The binder in this series covers a patch of helices, strands and loops on a bacterial PIN domain-containing protein. The surface mixes nonpolar side chains with asparagines, glutamines and exposed backbone. The binder is an antibody Fv, made of a heavy-chain domain (VH) and a light-chain domain (VL).

Target: MNILLDTHVFIWSTGNPQRLSQKVTDLLTDTSNTWMLSIASVWEMQIKLQLGKLNLNSKLPDLIENQQRVNNLQILPVELTHIYALNNLPSHHKDPFDRLLIVQAIVEQIQLASIDEIFDNYPIQRLW

Starting design: VH: EVQLVQSGAEVKKPGSSVKVSCKASGGSFSDSIISWVRQAPGQGLEWMGGIYLAYGLINYAQKFQGRVTITADESTSTAYMELSSLRSEDTAVYYCARLAVSSDGKVSISWGQGTLVTVSS VL: NFMLTQPHSVSESPGKTVTISCTRSSGNIYLLEIYWYQQRPGSAPTTVIYRDDKRPSGVPDRFSGSIDSSSNSASLTISGLKTEDEADYYCQSKVAGLGSLVFGGGTKLTVL

Computed backbone of the complex, before any changes:
């Protein structure tokens, strides 16, 4: 199945897997599952790296390419249908990256791996 | 609490169509998921499809693909399910169910009273 | 792509505890959100458990839900059984957005 990773789950899965829940760890080690990462999450990581608010063990392009090779990571693009769906999203969140991730999960009908319980305020399935 | 009121019982001939309505009151209609579920006499629950109007999402169970059409009218807070090419095995009680998530993460699930559709010659 | 299998019937005495299983045929049960419905004869279903283990308002705390990854199943547990608990019980999977939904075959609970 396809599993959409939030930014924290992706980062932890590549460098700090002990921070993952047992459920997410089991899901990500099951080779029948496909890891999906939003291009918006890649953009968020790029911003945080430039601001000095994120440290990675390798350069972001190398990290992404390696995960595509080793774990068959799929990048989920942002489509106009995702952007326009933001008009229907209740104002529980203010973070634009989170809001975009929520509408992608809804429109693409994908489960989201995240520790953040605020995602339970939307009609999406949060895995943790 | 949201209440769902369905249209009345119908008797239909094989080969015809039926359209069942489900009117919601007491909550926002477009930001909820409306599912259609049927139950043949003495049988279990069977999902037919659903609609999430706010996002333009409509899904049908594979068994009913091509025979079922689900629509909604936001202005009247009413969902519709139309089943075509009726057969005797389509005799069942048809339910609508509304799922909504509140701002505090609670899930509200309401069921309509059911609509009996009898298909006989 | 998968089935949810329930026992056809269970029975137990008033005051006792019963557990109704819901086993996923393929894939991992914890990838699903499991809902449980109670249906009394001649009535519409009502929700007793949502999102695996949560109770709607008005559902007594003697109703509980759980997930067991080792048996790949969800369970509905009813403690302190009452005669009014006699009903059919259905598990159902929910997925993100409006994906395909699967009902279990249902379990007839008899309270003797």
């Amino acid at each position: 199945m396809n599993i959409l990773l939030d930014t924290h789950v992706f980062i932890w899965s590549t460098g700090n897997p002990q921070r993952l829940s047992q459920k997410v760890t089991d899901l990500l080690t099951d080779t029948s599952n496909t890891w999906m990462l939003s291009i918006a999450s890649v953009w968020e990581m790029q911003i945080k790296l430039q601001l000095g608010k994120l440290n990675l063990n390798s350069k972001l392009p190398d990290l992404i390419e390696n995960q595509q090779r080793v774990n068959n990571l799929q990048i989920l693009p942002v489509e106009l249908t995702h952007i326009y769906a933001l008009n229907n999203l209740p104002s529980h969140h203010k973070d634009p990256f989170d809001r975009l991730l929520i509408v992608q999960a809804i429109v693409e009908q994908i489960q989201l791996a995240s520790i953040d319980e605020i995602f339970d305020n939307y009609p999406i399935q949060r895995l943790w | 609490e949201v209440q769902l009121v369905q249209s009345g019982a119908e008797v239909k001939k094989p080969g015809s169509s039926v359209k069942v309505s489900c009117k919601a009151s007491g909550g926002s209609f477009s930001d909820s998921i409306i599912s259609w579920v049927r139950q043949a006499p003495g049988q279990g629950l069977e999902w037919m499809g659903g609609i999430y109007l706010a996002y333009g999402l409509i899904n049908y169970a594979q068994k009913f693909q091509g025979r079922v059409t689900i629509t909604a009218d936001e202005s009247t807070s009413t969902a519709y399910m139309e089943l075509s090419s009726l057969r005797s095995e389509d005799t069942a009680v048809y339910y609508c169910a509304r799922l909504a998530v509140s701002s505090d993460g609670k899930v509200s699930i309401s069921w309509g009273q059911g609509t009996l559709v009898t298909v006989s010659s | 792509n998968f089935m949810l299998t329930q026992p056809h019937s269970v029975s137990e005495s008033p005051g006792k505890t019963v557990t109704i299983s819901c086993t996923r045929s393929s894939g991992n049960i914890y990838l699903l959100e499991i809902y449980w419905y109670q249906q009394r004869p001649g009535s519409a279903p009502t929700t007793v458990i949502y999102r695996d283990d949560k109770r709607p308002s008005g559902v007594p705390d003697r109703f509980s839900g759980s997930i067991d990854s080792s048996s790949n199943s969800a369970s509905l547990t009813i403690s302190g059984l009452k005669t009014e608990d006699e009903a059919d019980y259905y598990c159902q999977s929910k997925v993100a957005g409006l994906g395909s939904l699967v009902f279990g075959g249902g379990t007839k609970l008899t309270v003797l």

Numbering is sequential along each chain and follows no antibody scheme. At the start, VH lies over the target's Asn88, Ile106 and Asn121 to Pro123, while VL reaches the helix bearing Lys23 and Leu27 and the strand residues Gln111 and Gln125. All structures and outcomes here are computed, so each verdict reflects a prediction rather than a measured affinity. Every round is built on, and compared with, the current lead.

## Round 1: VL Arg51

Problem: What happens on changing VL arginine 51 to histidine, in CDR-L2?

Solution: Predicted binding is much weaker, and the starting design stays. Arg51 hydrogen-bonds to the backbone of the target's Asp120 and Tyr122. Histidine may be too short to do the same, though the variant cannot be placed reliably on the target.

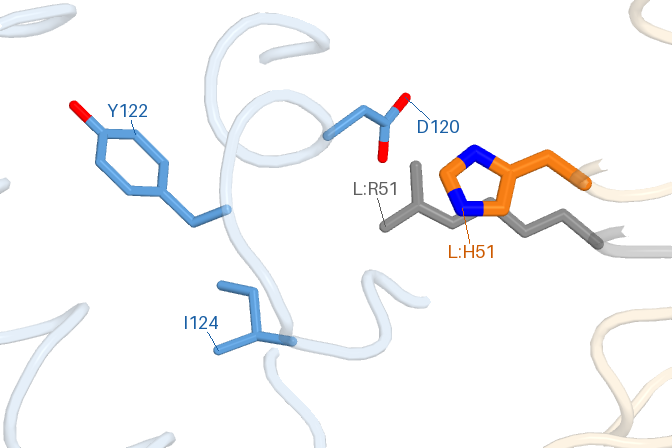
VL arginine 51 to histidine near the target's Asp120, Tyr122 and Ile124, with the old side chain gray, the new one orange and target residues blue. Here and below, any dashes link polar atoms that lie close in one sampled model; the description keeps to bonds found in a majority of the models.

## Round 2: VL Leu31

Problem: How does CDR-L1 respond to changing VL leucine 31 to glycine?

Solution: The mutation is predicted to be beneficial and enters the current lead. Leucine rests against the target's Met1 and Leu27, with backbone hydrogen bonds to Gln111 and Gln125. Glycine keeps only the Gln125 bond, but its neighbors gain: VL Asn28 meets target Leu27, VL Tyr30 meets target Asp26, and VL Asp52 forms a salt bridge with target Lys23. Removing bulk probably lets the loop settle against the helix.

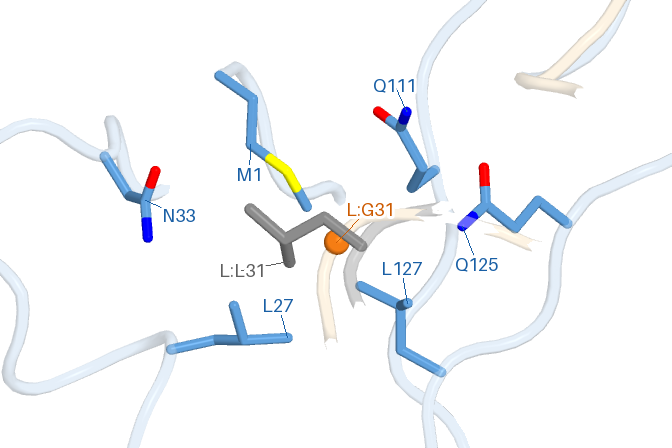
VL leucine 31 to glycine, with target residues including Met1, Leu27, Gln111 and Gln125.

## Round 3: VH Asp104

Problem: Does changing VH aspartate 104 to serine, in CDR-H3, matter?

Solution: It is predicted to be neutral, and aspartate stays. Either residue only grazes the target's Asn121, so the charge seems to contribute little.

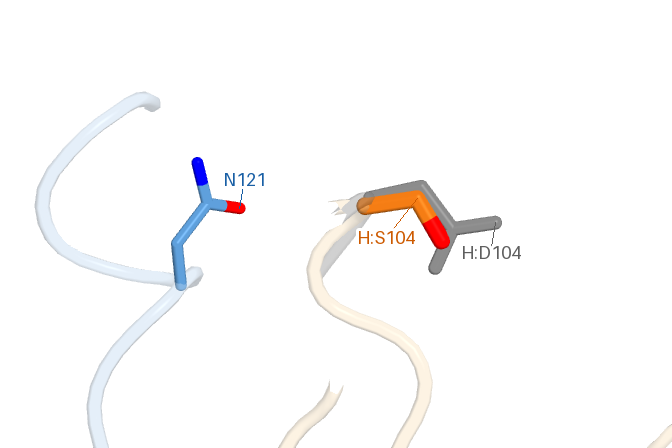
VH aspartate 104 to serine beside the target's Asn121.

## Round 4: VL Gly31

Problem: What about VL glycine 31 to isoleucine?

Solution: This is predicted to diminish binding, so glycine remains. Isoleucine recovers contacts with the target's Met1, Leu27 and Gln111, and VL Tyr30 gains a backbone hydrogen bond to target Lys23. However, the neighboring contacts gained in round 2 disappear. Like leucine, isoleucine appears to fit locally at the expense of the surrounding residues.

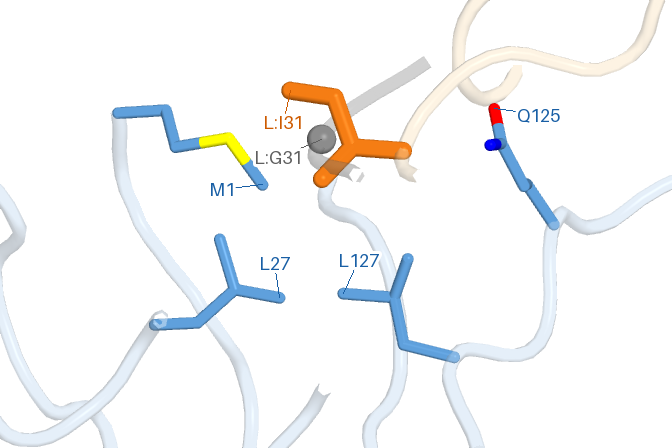
VL glycine 31 to isoleucine among the target's Met1, Leu27, Gln125 and Leu127.

## Round 5: VH Val101 and VL Tyr30

Problem: What follows from pairing VH valine 101 to isoleucine, in CDR-H3, with VL tyrosine 30 to leucine, in CDR-L1?

Solution: Predicted binding is weaker, and neither mutation is kept. Isoleucine covers the target's Asn121, Tyr122 and Pro123 just as valine does. Leucine still touches target Lys23 and Leu27 but misses Asp26, and VH Tyr52 loses contact with target Ile106. A broad ring may cover the helix better, but either mutation could be responsible.

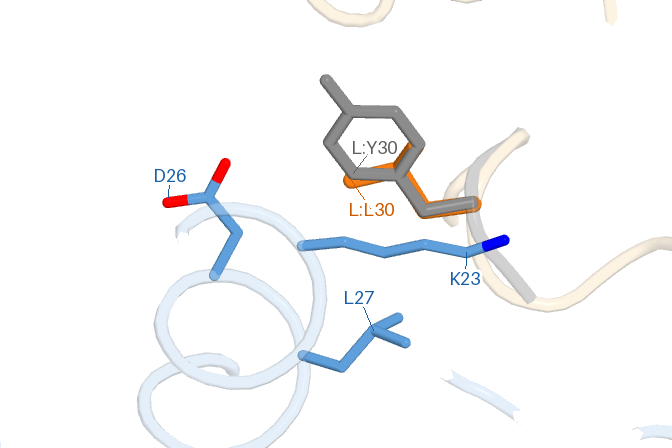
VL tyrosine 30 to leucine against the target's Lys23, Asp26 and Leu27.

## Round 6: VL Lys94 and Ala96

Problem: How do VL lysine 94 to threonine and VL alanine 96 to glycine fare together in CDR-L3?

Solution: The pair is predicted to stabilize the complex, and both carry forward. Threonine hydrogen-bonds to the target's Gln125, which lysine only brushes, while glycine largely gives up alanine's contact with target Gln109 and Ile110. VL Leu98 now lies against target Pro123. The VL Asp52 salt bridge goes, as do backbone bonds from VL Leu98 and Gly99 to target Gln109. A short polar side chain and a more flexible backbone may reseat the loop, though their effects cannot be separated.

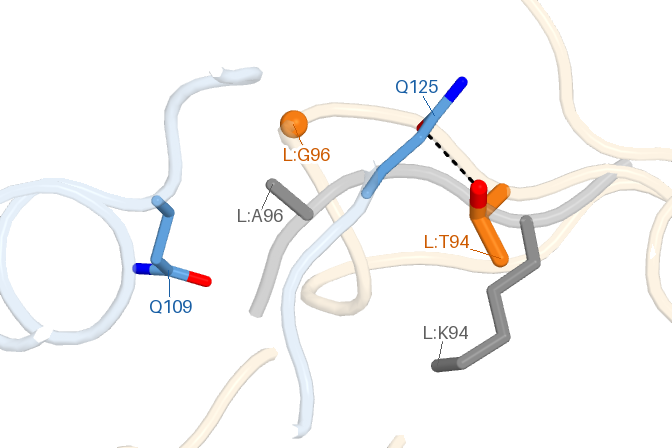
VL lysine 94 to threonine and alanine 96 to glycine near the target's Gln109 and Gln125, with the old binder laid onto the new pose.

## Round 7: VH Gly105

Problem: What does VH glycine 105 to methionine do in CDR-H3?

Solution: It is predicted to be severely damaging, and the current lead stands. Glycine's backbone hydrogen-bonds to the target's Asn121. Methionine yields no trustworthy model of the complex, so crowding or a distorted turn is only a plausible explanation.

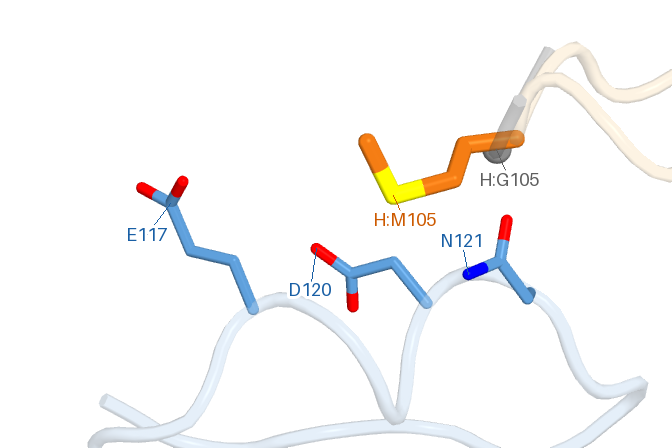
VH glycine 105 to methionine near the target's Glu117, Asp120 and Asn121.

## Round 8: VH Asn59

Problem: In CDR-H2, what is the effect of VH asparagine 59 to glutamine?

Solution: The mutation is predicted to be deleterious and is dropped. Asparagine hydrogen-bonds to the target's Gln109, whereas the longer glutamine hardly meets it. The backbones of VL Leu98 and Gly99 regain their bonds to that residue, apparently without compensating.

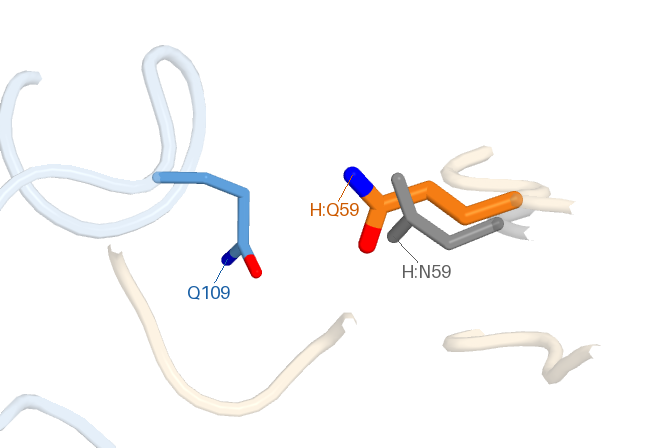
VH asparagine 59 to glutamine beside the target's Gln109.

## Round 9: VH Ala54

Problem: In the same loop, how does VH alanine 54 to tyrosine compare?

Solution: Predicted binding is far weaker, so alanine stays. Both residues sit against the target's Asn88 and hydrogen-bond to it through their backbone. The contacts do not explain the drop.

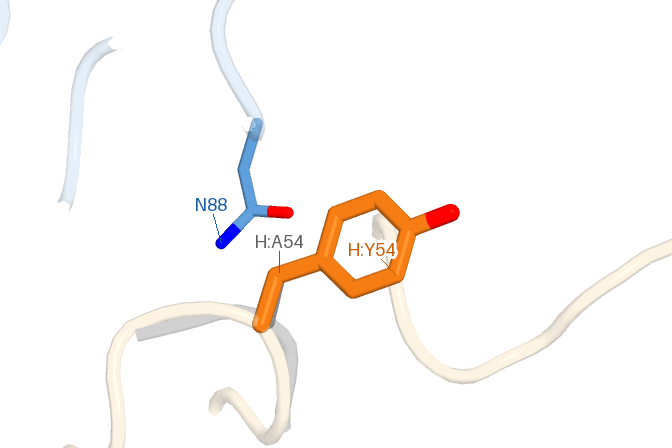
VH alanine 54 to tyrosine next to the target's Asn88.

## Round 10: VH Tyr52

Problem: What comes of VH tyrosine 52 to phenylalanine, also in CDR-H2?

Solution: It is predicted to boost binding and joins the current lead. Either ring rests on the target's Ile106 and Pro123, so the contacts alone give no reason. These nonpolar partners may prefer a ring without a hydroxyl, a group that is costly to shield from water.

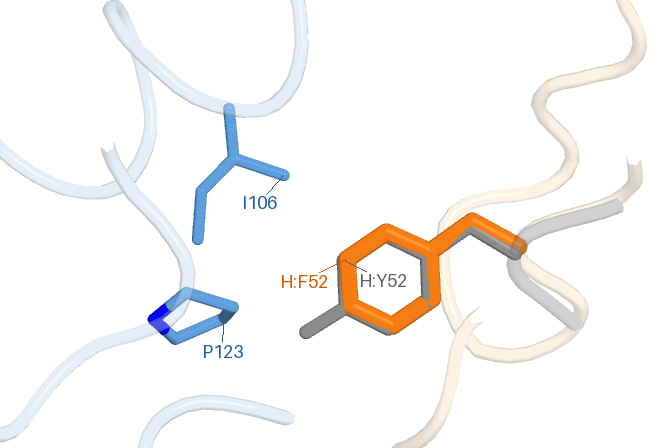
VH tyrosine 52 to phenylalanine with the target's Ile106 and Pro123.

## Round 11: VL Glu33

Problem: How does the design take VL glutamate 33 to proline, in CDR-L1?

Solution: Proline is predicted to destabilize the complex greatly and is set aside. It touches the target's Gln125 as glutamate does, but the backbone bond from VL Gly31 to Gln125 is lost. Proline's rigid ring probably bends the loop out of position.

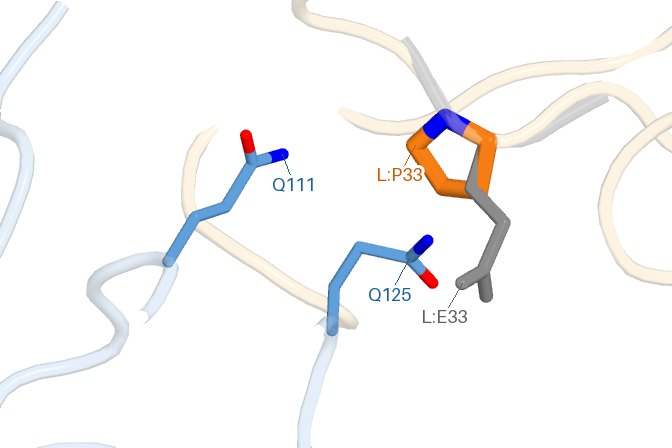
VL glutamate 33 to proline near the target's Gln111 and Gln125.

## Round 12: VL Gly99

Problem: What results from VL glycine 99 to leucine, in CDR-L3?

Solution: Predicted binding is stronger, and this variant becomes the current lead. Where glycine only skims the target's Gln109, leucine lies against it and adds a backbone hydrogen bond. The backbone of VL Leu98 also bonds to Gln109, and VL Gly96 pairs with the backbone of target Gln111. These gains seem to outweigh the loss of the bond from VH Asn59 to Gln109.

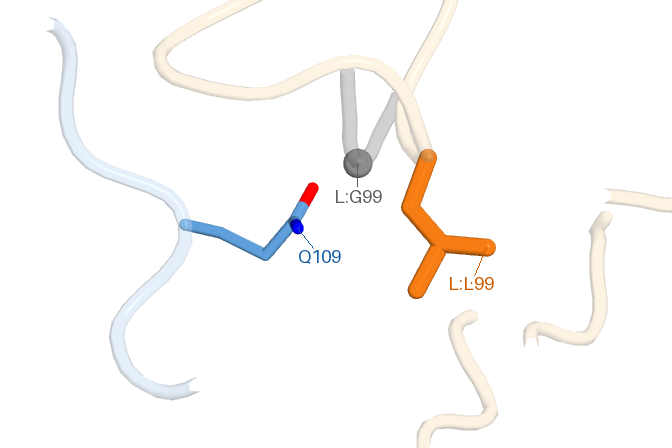
VL glycine 99 to leucine beside the target's Gln109.

## Round 13: VH Tyr55

Problem: Back in CDR-H2, what about VH tyrosine 55 to phenylalanine?

Solution: The mutation is predicted to be tolerated without benefit, so tyrosine stays. The ring still covers the target's Ala85, Asn88 and Ile106. The hydroxyl's bond to the Asn88 backbone is lost, as is a bond the current lead makes from VL Gly31 to target Gln111, suggesting that neither is essential.

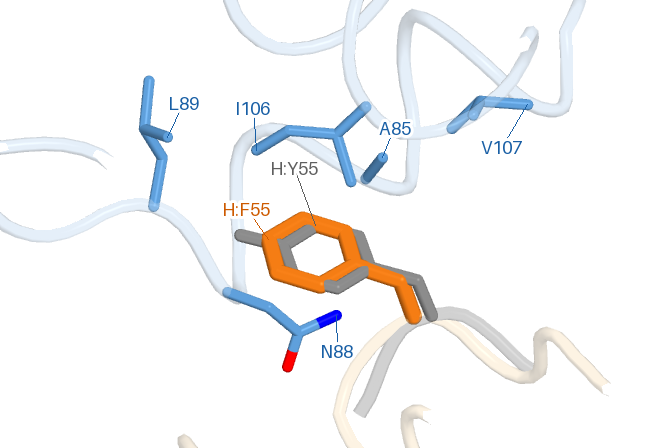
VH tyrosine 55 to phenylalanine among the target's Ala85, Asn88, Leu89, Ile106 and Val107.

## Round 14: VH Tyr55 and VL Asn28

Problem: What happens when VH tyrosine 55 to leucine accompanies VL asparagine 28 to isoleucine, in CDR-L1?

Solution: Together they are predicted to diminish binding sharply, and neither is retained. Isoleucine keeps asparagine's contact with the target's Leu27. Leucine reaches target Ala85 and Ile106 but no longer Asn88. VH Ala54 also stops resting on Asn88, and VH Leu57 leaves target Gln109, although VL Gly96 gains a backbone bond with target Ile110. Losing the ring is a plausible cause, but the leucine is not tested alone.

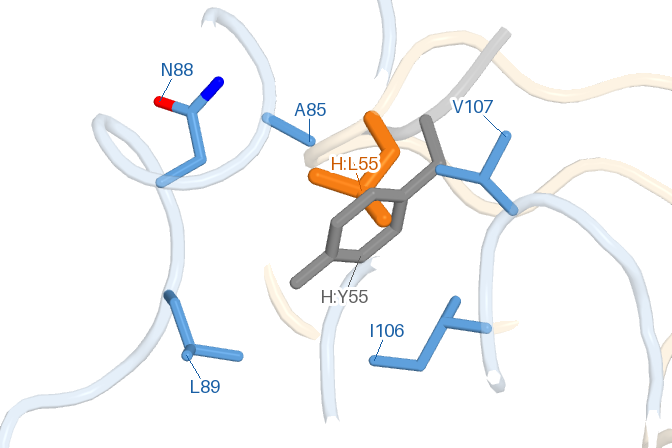
VH tyrosine 55 to leucine among the target's Ala85, Asn88, Leu89, Ile106 and Val107.

## What the predictions favor

The best design of the series comes from round 12, with much stronger predicted binding than the start. It carries VH Phe52 and VL Gly31, Thr94, Gly96 and Leu99.

Final design: VH: EVQLVQSGAEVKKPGSSVKVSCKASGGSFSDSIISWVRQAPGQGLEWMGGIFLAYGLINYAQKFQGRVTITADESTSTAYMELSSLRSEDTAVYYCARLAVSSDGKVSISWGQGTLVTVSS VL: NFMLTQPHSVSESPGKTVTISCTRSSGNIYGLEIYWYQQRPGSAPTTVIYRDDKRPSGVPDRFSGSIDSSSNSASLTISGLKTEDEADYYCQSTVGGLLSLVFGGGTKLTVL

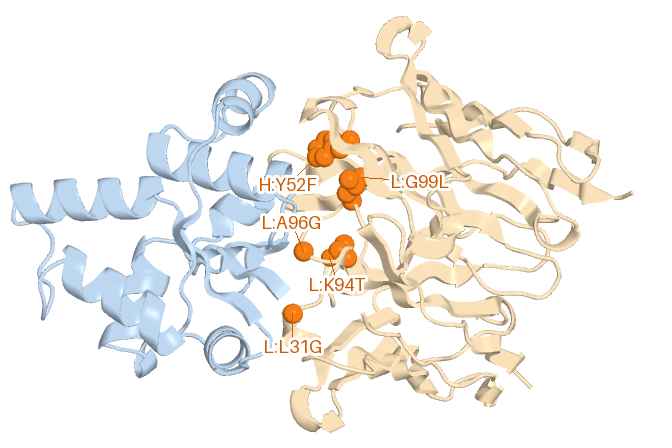
The final complex, with the target pale blue, the binder pale orange and side chains that differ from the start as orange spheres.

In VH, the predictions favor aromatic rings over the target's nonpolar surface: phenylalanine at 52 against Ile106 and Pro123, and tyrosine or phenylalanine at 55 against Ala85, Asn88 and Ile106. They also favor small residues where the VH backbone bonds to the target, at Ala54 and Gly105, and asparagine over glutamine at 59. VH Val101 covers the target loop from Asn121 to Pro123.

In VL, they favor the long reach of Arg51 to the target backbone, and glycine at 31, with Tyr30 lying along the helix. Thr94 and Gly96, supported only as a pair, join the nonpolar Leu99 in a loop that hydrogen-bonds to the target's Gln109, Gln111 and Gln125.

The predictions argue against bulky side chains at VH 54, VH 105 and VL 31, histidine at VL 51 and proline at VL 33. On this surface, they tend to favor side chains that leave the binder's backbone free to make its hydrogen bonds.